Biochemist: The target is a bacterial DUF2442 domain-containing protein: MWDMNDVCKIECRGAYSYWIQFDDGHCGEVDFSSYLGKGPVFEPLKELGFFKQAIIDGGTIAWPNGADIAPETLYEELEEPVSRVAEEPPEYNAGSGK

The starting binder is a nanobody: QVQLVESGGGSVQAGGSLRLSCAASGNIDDIRMMGWFRQGPGKEREGVASIRRRSGSTYYTDSVKGRFTISQDNAKNTIYLQMNSLKPEDTAMYFCAGLAVWLDSYGRHRYEEYWGRGTQVTVSS

Predicted complex (target, then binder):
Amino acid sequence: MWDMNDVCKIECRGAYSYWIQFDDGHCGEVDFSSYLGKGPVFEPLKELGFFKQAIIDGGTIAWPNGADIAPETLYEELEEPVSRVAEEPPEYNAGSGK
Amino acid sequence: QVQLVESGGGSVQAGGSLRLSCAASGNIDDIRMMGWFRQGPGKEREGVASIRRRSGSTYYTDSVKGRFTISQDNAKNTIYLQMNSLKPEDTAMYFCAGLAVWLDSYGRHRYEEYWGRGTQVTVSS
């Protein structure tokens, strides 16, 4: 079995952004806007009311229609520098604002 | 069509060292993790060490921490396992493995594992 970390906490941080924490303590903010064009399952995420409804399911962030992100992908995104809280215009990538 | 080819196995006395190599070829763009697994006589296959291909982050099972080092050379699509301070309980068939992850046309995550044929490591006391 591969050693895979599970997501244990999520918090919505604005348009298309969630703060994610893994069970090993690795954490950060992830911008999900790049997923909006990656398949029909992600189209409902364009509506921010729906985007905010994510839960933790199967060790990862998931939405009510069955959309989810592979934990491996989320972990890799957090190993790359990410921007801080949405709402701020940082020098690095941030979650989309409004 | 991914092929994983291990090399570097052999016999060594306890306290010795070996270095395993695994070259990956074929359509490897979706391989996100690579690693080493081992299976000793009468035991189930277990994970030994793994590396995240893009970040270089590593994992080790407790029994090998401080003795084994996994590394990668992405220009050669090769991972290595440096095994130092070998013990008889490290005797096993060692397998290189890769985990591919991709999105299907609907957006669902798909997984596929690729396995090498294995290379025998034997540590005598």
């Amino acid at each position: 079995m591969w050693d895979m970390n599970d997501v244990c906490k999520i918090e919505c941080r604005g348009a298309y952004s969630y703060w994610i924490q893994f069970d090993d303590g690795h954490c950060g903010e992830v911008d999900f806007s790049s997923y909006l064009g990656k398949g029909p399952v992600f189209e409902p995420l364009k509506e921010l009311g729906f985007f905010k409804q994510a839960i933790i399911d199967g060790g990862t962030i998931a939405w009510p229609n069955g959309a989810d992100i592979a934990p491996e992908t989320l972990y890799e995104e957090l190993e790359e520098p990410v921007s801080r809280v949405a709402e701020e215009p940082p020098e690095y990538n941030a979650g989309s604002g409004k | 069509q991914v092929q994983l080819v291990e090399s570097g196995g052999g016999s060594v006395q306890a306290g010795g060292s070996l270095r395993l190599s695994c070259a990956a070829s074929g359509n490897i763009d979706d391989i996100r993790m690579m690693g080493w697994f081992r299976q000793g006589p009468g035991k189930e296959r277990e994970g030994v060490a793994s590396i995240r291909r893009r970040s270089g982050s590593t994992y080790y099972t407790d029994s090998v921490k401080g003795r084994f080092t996994i590394s990668q050379d992405n220009a050669k699509n090769t991972i290595y396992l440096q095994m130092n301070s070998l013990k008889p309980e490290d005797t096993a068939m060692y397998f290189c493995a890769g985990l591919a992850v991709w999105l299907d046309s609907y957006g669902r995550h798909r997984y596929e594992e690729y396995w090498g044929r294995g290379t025998q490591v034997t540590v005598s006391s």

Where do they meet?

Structural biologist: The site includes target residues M1 to N5, a patch from Y35 to F42, and the loop and helix from D68 to E76. The binder approaches with all three CDR loops and framework residue F37. Numbering runs sequentially along each chain, without an antibody scheme. All structures and outcomes here are computed, not measured.

Biochemist: Is the binder variant G98->V/H109->N/Y111->K a gain or a loss for binding?

Structural biologist: A predicted gain, and all three CDR3 substitutions carry forward. N109 keeps histidine's hydrogen bonds to the backbone of target D68 and A70, still rests against I69 and A70, and adds a hydrogen bond to the D68 side chain. K111 replaces a hydrogen bond to target E72 with a salt bridge. V98, like glycine, only grazes target W2. The new polar contacts plausibly help, but no substitution can be credited alone.

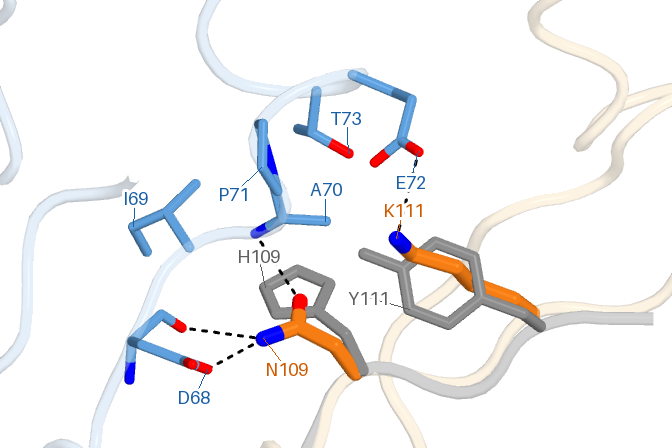
H109->N and Y111->K beside target D68 to T73, with old side chains gray, new ones orange and target residues blue. Only one of the repeated predictions is pictured each time, with dashes for its possible hydrogen bonds; the text follows the consensus of the predictions, so the two can differ.

Biochemist: True or false: relative to the best design so far, R32->L would favor binding.

Structural biologist: True, as modelled, and it is kept. This CDR1 position gives up a salt bridge with target E76 to lie against E72 and T73, while binder R54 and S55 gain backbone hydrogen bonds with E76. Even polar residues offer carbon surfaces to a leucine, and the new arrangement seems to outweigh what arginine supplied.

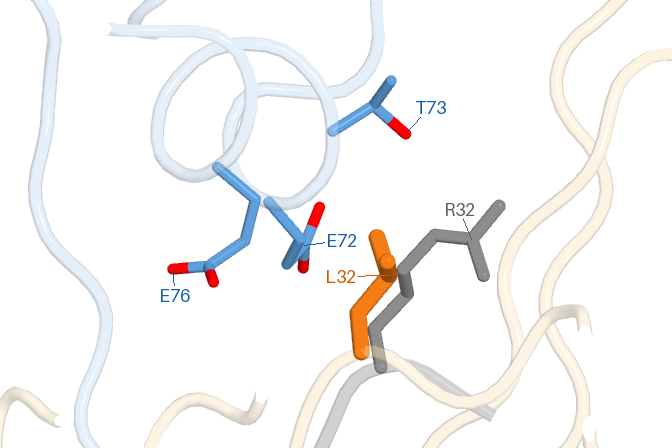
R32->L with target E72, T73 and E76.

Biochemist: Does M34->I/R52->A disrupt association with the target?

Structural biologist: Yes, predicted association weakens. In CDR2, R52 hydrogen-bonds to target N5 and leans on Y75 and E76, whereas alanine scarcely reaches E76. Position 34 in CDR1 only brushes target W2 either way. Losing arginine's reach is the likelier cause, though the two effects aren't separated.

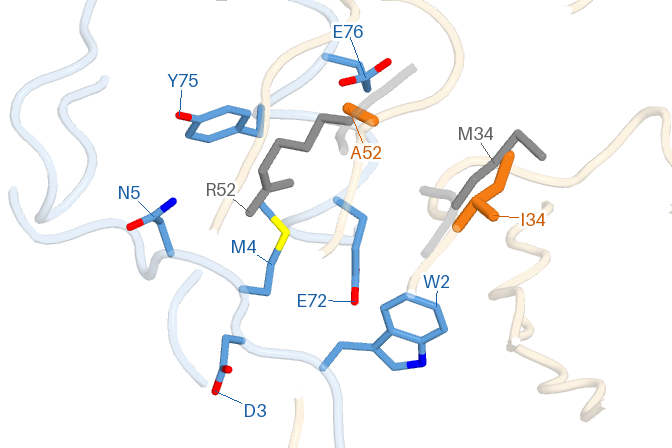
R52->A and M34->I with target W2 to N5, E72, Y75 and E76.

Biochemist: Suppose G107->K were present. Would this become a poorer binder?

Structural biologist: Yes, a far poorer one by prediction. G107 in CDR3 skims target K38, G39, V41 and F42. The variant cannot be placed reliably, so its contacts are unknown. There may be too little room for a side chain, or the loop may need glycine's backbone flexibility.

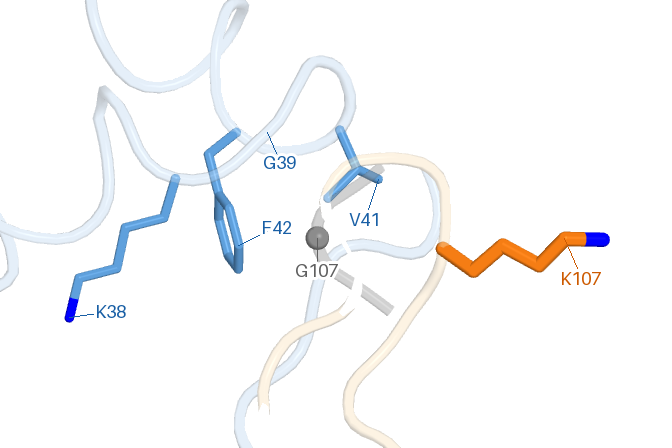
G107->K laid onto the earlier design's pose, near target K38, G39, V41 and F42.

Biochemist: Up, down or flat: how does L99->V/N109->L affect binding?

Structural biologist: Sharply down, in the prediction. No dependable binding arrangement emerges for this CDR3 pair. Leucine's side chain cannot make asparagine's hydrogen bonds to target D68 and A70, and valine may fall short of target W2 and E72, which L99 reaches. Either could contribute.

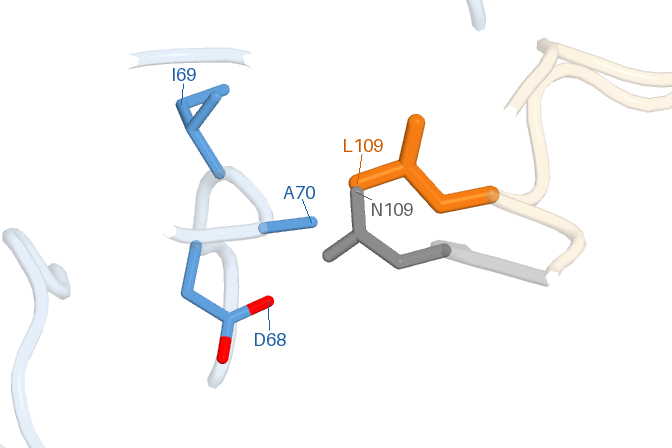
N109->L laid onto the earlier design's pose, near target D68, I69 and A70.

Biochemist: Would you call V101->A a gain or a loss?

Structural biologist: A large predicted loss. V101 in CDR3 makes only glancing contact with target A70, E72 and T73, and alanine just grazes T73. Elsewhere, binder L32 loses its packing against target T73, and binder S55 its hydrogen bonds to target E76. Valine may help position the loops, since its own contacts don't explain so large a drop.

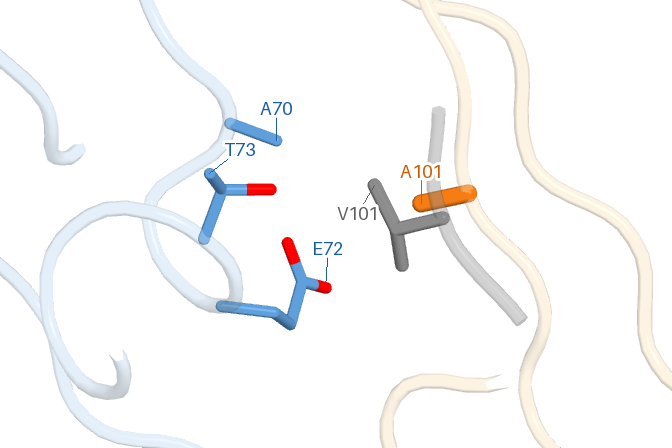
V101->A with target A70, E72 and T73.

Biochemist: True or false: M33->I would favor binding.

Structural biologist: False; predicted binding is about the same, so M33 stays. Both hydrophobic side chains sit against target W2 from CDR1. Isoleucine also reaches target E72, with no evident benefit.

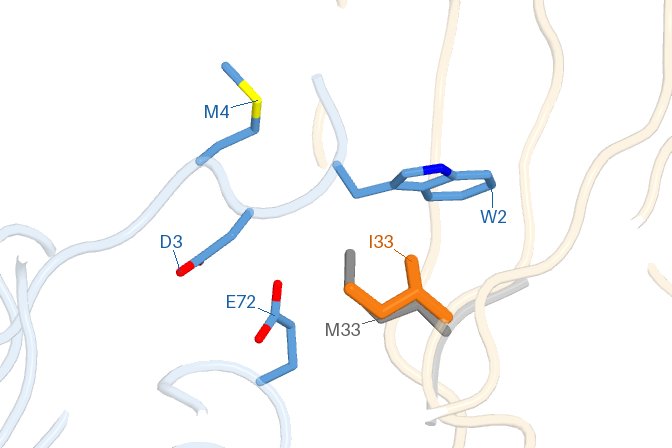
M33->I with target W2, D3, M4 and E72.

Biochemist: Does R54->N/L99->K/Y106->F disrupt association?

Structural biologist: No, modelled association is essentially unaffected, and none is adopted. N54 in CDR2 retains the backbone hydrogen bond and packing with target E76. In CDR3, K99 still lies along target W2 and E72 and adds a salt bridge to E72. F106 keeps its contact with target P40 and its backbone pairing with V41, but loses packing against V41. The changes may each be mild, or they may cancel.

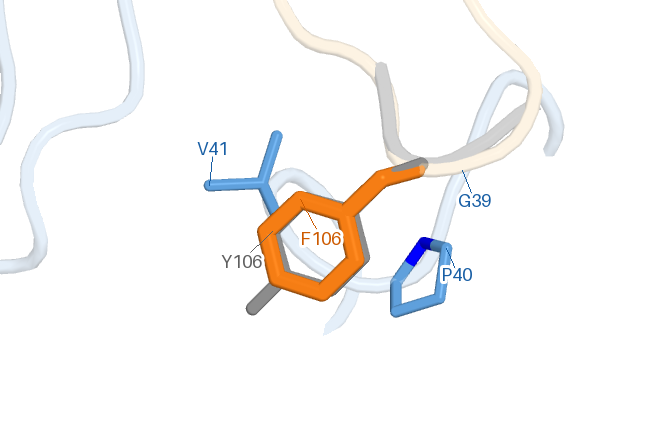
Y106->F with target G39, P40 and V41.

Biochemist: Suppose the binder carried A97->D. Would it be poorer?

Structural biologist: Yes, it is expected to be. A97, at the base of CDR3, nestles against target W2. Aspartate hydrogen-bonds to that tryptophan instead, but probably pays for bringing a charge into hydrophobic surroundings. Binder R52 also loses contacts with target N5 and E76.

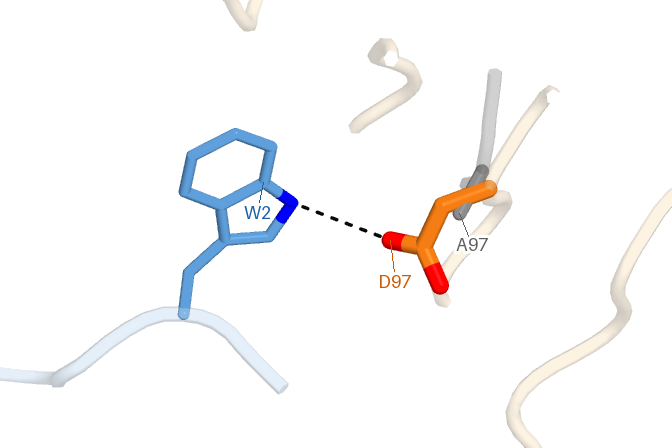
A97->D with target W2.

Biochemist: Up, down or flat for V98->K?

Structural biologist: Computed binding goes down. Both residues at this CDR3 position hardly meet target W2, so direct contact doesn't explain it. The effect may be indirect: binder R54 and S55 gain polar contacts with target E80 and E79, respectively, while binder L32 loses target T73 and binder R52 loses target N5 and E76.

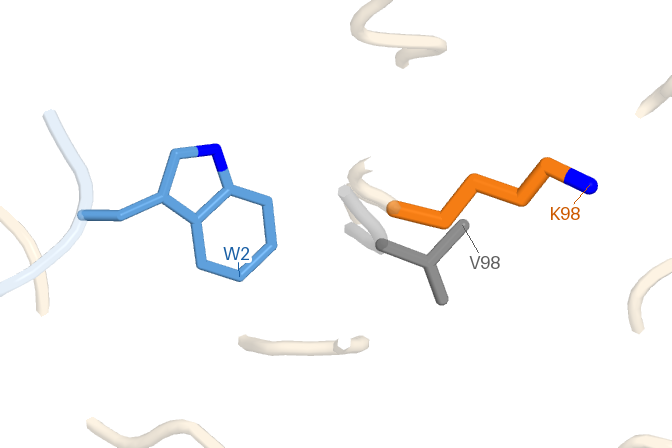
V98->K with target W2.

Biochemist: In your view, is Y59->D/Y106->F a gain or a loss?

Structural biologist: A loss, as predicted. Y59 in CDR2 rests against target D3, and aspartate puts a negative charge beside that acidic residue. F106 again keeps the backbone pairing with target V41 while losing packing there. Since F106 also appears in a design that holds level, repulsion at position 59 is the stronger suspect.

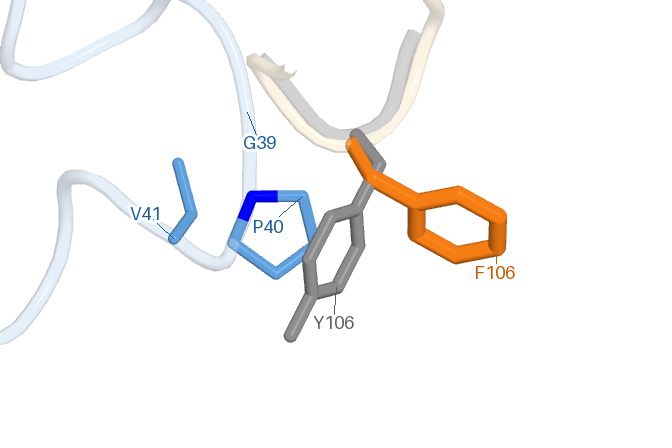
Y106->F with target G39, P40 and V41.

Biochemist: True or false: N109->M would improve on the best design so far.

Structural biologist: False; it is predicted to disfavor binding strongly. Methionine still contacts target I69 and A70, but the hydrogen bonds to the D68 side chain and the D68 and A70 backbone all disappear. As a lone substitution, it suggests that this target loop needs a hydrogen-bonding partner as well as packing.

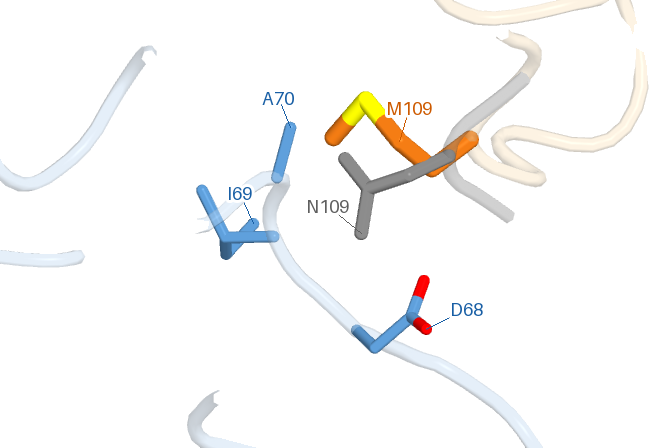
N109->M near target D68, I69 and A70, with the old binder laid onto the new pose.

Biochemist: Does L32->K/Y59->N disrupt association?

Structural biologist: No, computed association is about unchanged, and the pair is left behind. K32 exchanges leucine's contacts with target E72 and T73 for packing and a salt bridge with E76. N59 only brushes target D3, but brings no like charge. CDR2 meanwhile trades contacts at target E76 for others at E79. Position 32 can evidently accommodate a charge, at least in this combination.

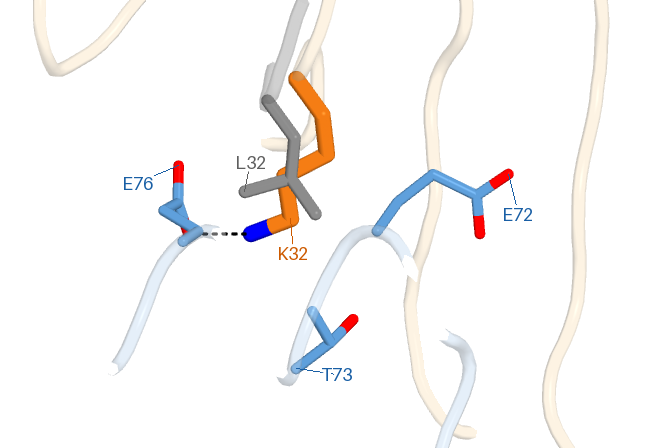
L32->K with target E72, T73 and E76.

Biochemist: Suppose G107->D were present. Would binding be poorer?

Structural biologist: Yes, far poorer in the prediction. As with lysine, no reliable placement emerges to show what becomes of the close approach to target K38 through F42. Opposite charges fare alike, which points to side-chain bulk or loop geometry more than to the sign of the charge.

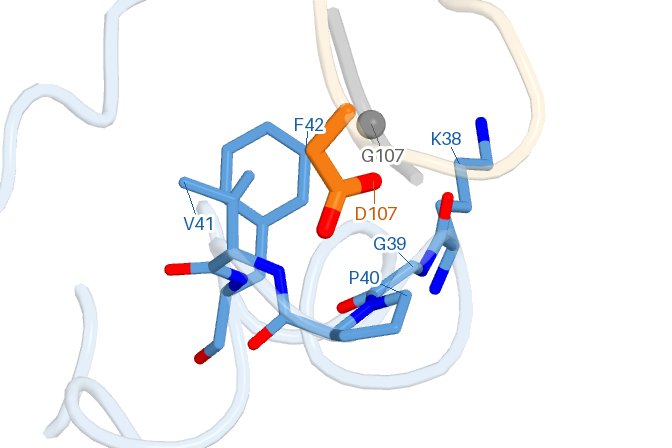
G107->D laid onto the earlier design's pose, near target K38 to F42.

Biochemist: Up, down or flat: what does G35->V do?

Structural biologist: Predicted binding goes far down. G35 in CDR1 lies just within reach of target W2, and valine presses against it. But binder S50 loses its own contact with that tryptophan, and binder R52 and S55 lose hydrogen bonds to target N5 and E76. Valine probably fills space the tryptophan needs to seat properly.

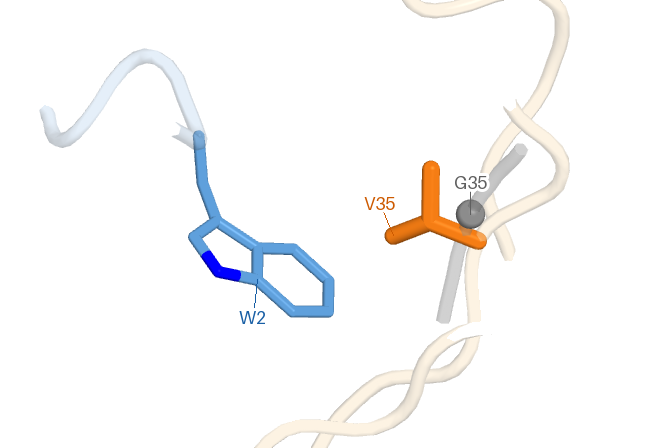
G35->V with target W2.

Biochemist: Is L32->Y/N109->W a gain or a loss?

Structural biologist: A modelled loss. Y32 contacts target M4, E72 and E76, leaving T73. W109 spreads over target Y35, D68, I69, A70 and T73, yet retains only the hydrogen bond to the D68 backbone. Binder S55 also loses its hydrogen bonds to target E76. Broader packing seems not to repay the lost polar contacts, though either substitution could be responsible.

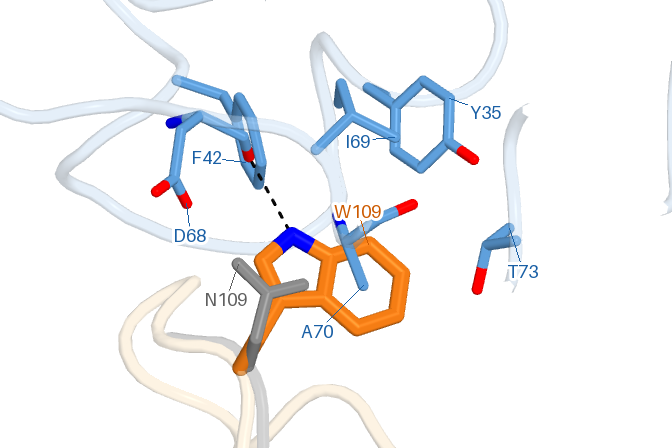
N109->W with target Y35, F42, D68, I69, A70 and T73.

Biochemist: True or false: R54->W/R110->Q would favor binding.

Structural biologist: True, by prediction, and this becomes the best design so far. W54 keeps arginine's backbone hydrogen bond and packing with target E76, while position 110 in CDR3 has no lasting target contact before or after. Binder M33 gains packing against target E72, and binder S57 against target Y75, although binder R52 loses its packing on target E76. The fit along the helix may improve, but the contacts don't reveal which substitution matters.

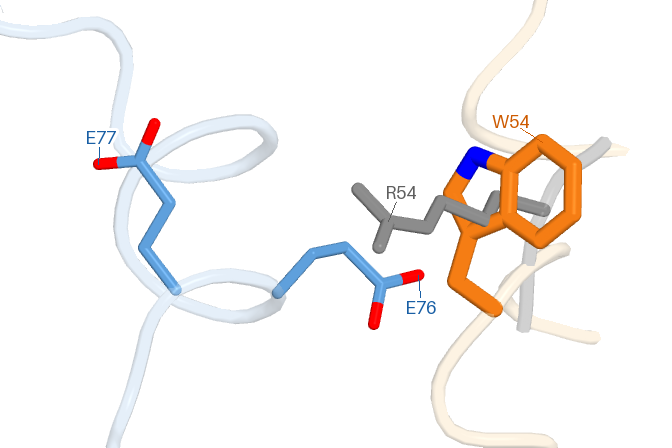
R54->W with target E76 and E77.

Biochemist: Does S55->M disrupt association?

Structural biologist: Yes, association is expected to weaken, so serine stays. In CDR2, methionine keeps the backbone hydrogen bond with target E76 and lies against H26, Y75 and E76, but forfeits serine's side-chain hydrogen bond to E76. Binder S57 also loses its hydrogen bond and packing with target Y75. A small hydroxyl appears to suit this spot better than a long hydrophobic chain.

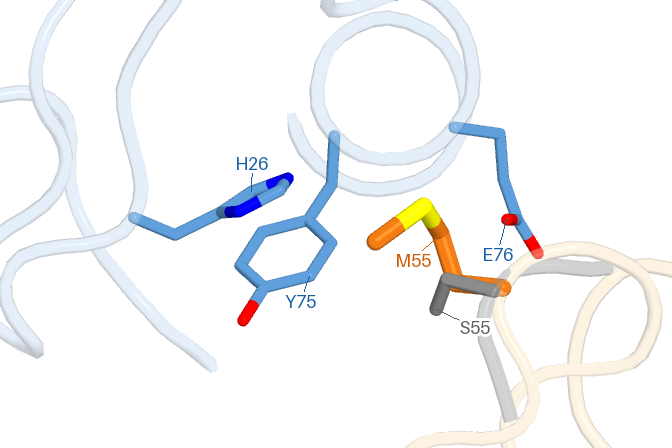
S55->M with target H26, Y75 and E76.

Biochemist: Which design is best overall?

Structural biologist: The one carrying R32->L/R54->W/G98->V/H109->N/R110->Q/Y111->K. It is predicted to bind far better than the start, with a confidently modelled interface. Its sequence is: QVQLVESGGGSVQAGGSLRLSCAASGNIDDILMMGWFRQGPGKEREGVASIRRWSGSTYYTDSVKGRFTISQDNAKNTIYLQMNSLKPEDTAMYFCAVLAVWLDSYGRNQKEEYWGRGTQVTVSS

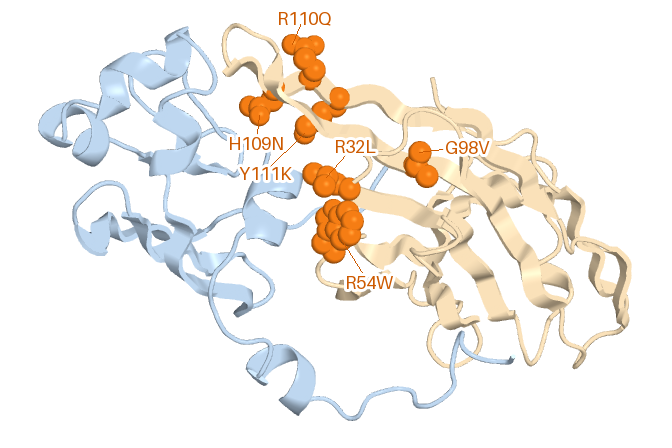
The final complex, with the target pale blue, the binder pale orange and side chains that differ from the start as orange spheres.

Biochemist: What does this target want from a binder?

Structural biologist: The predictions favor a largely hydrophobic pocket for target W2, lined by binder M33, F37, S50, A97 and L99, with a hydrogen bond from E113 and room left by G35. The target's D68 to A70 loop prefers a compact hydrogen-bonding residue, binder N109. Target P40 and V41 take an aromatic residue and backbone pairing at binder position 106, with glycine at 107.

Along the acidic helix, the favored design sets binder L32 against target E72 and T73, with binder K111 forming a salt bridge to that glutamate and binder V101 nearby. In CDR2, the long R52 spans target N5 and Y75, while binder W54, S55 and S57 supply packing and hydrogen bonds to target Y75 and E76.

The predictions argue against enlarging binder G35 or G107, trimming V101 or probably R52, and placing aspartate at 97, lysine at 98 or, probably, an acid at 59. They also disfavor trading the hydrogen bonds of binder S55 or N109 for hydrophobic bulk, even when the larger side chain touches more of the target.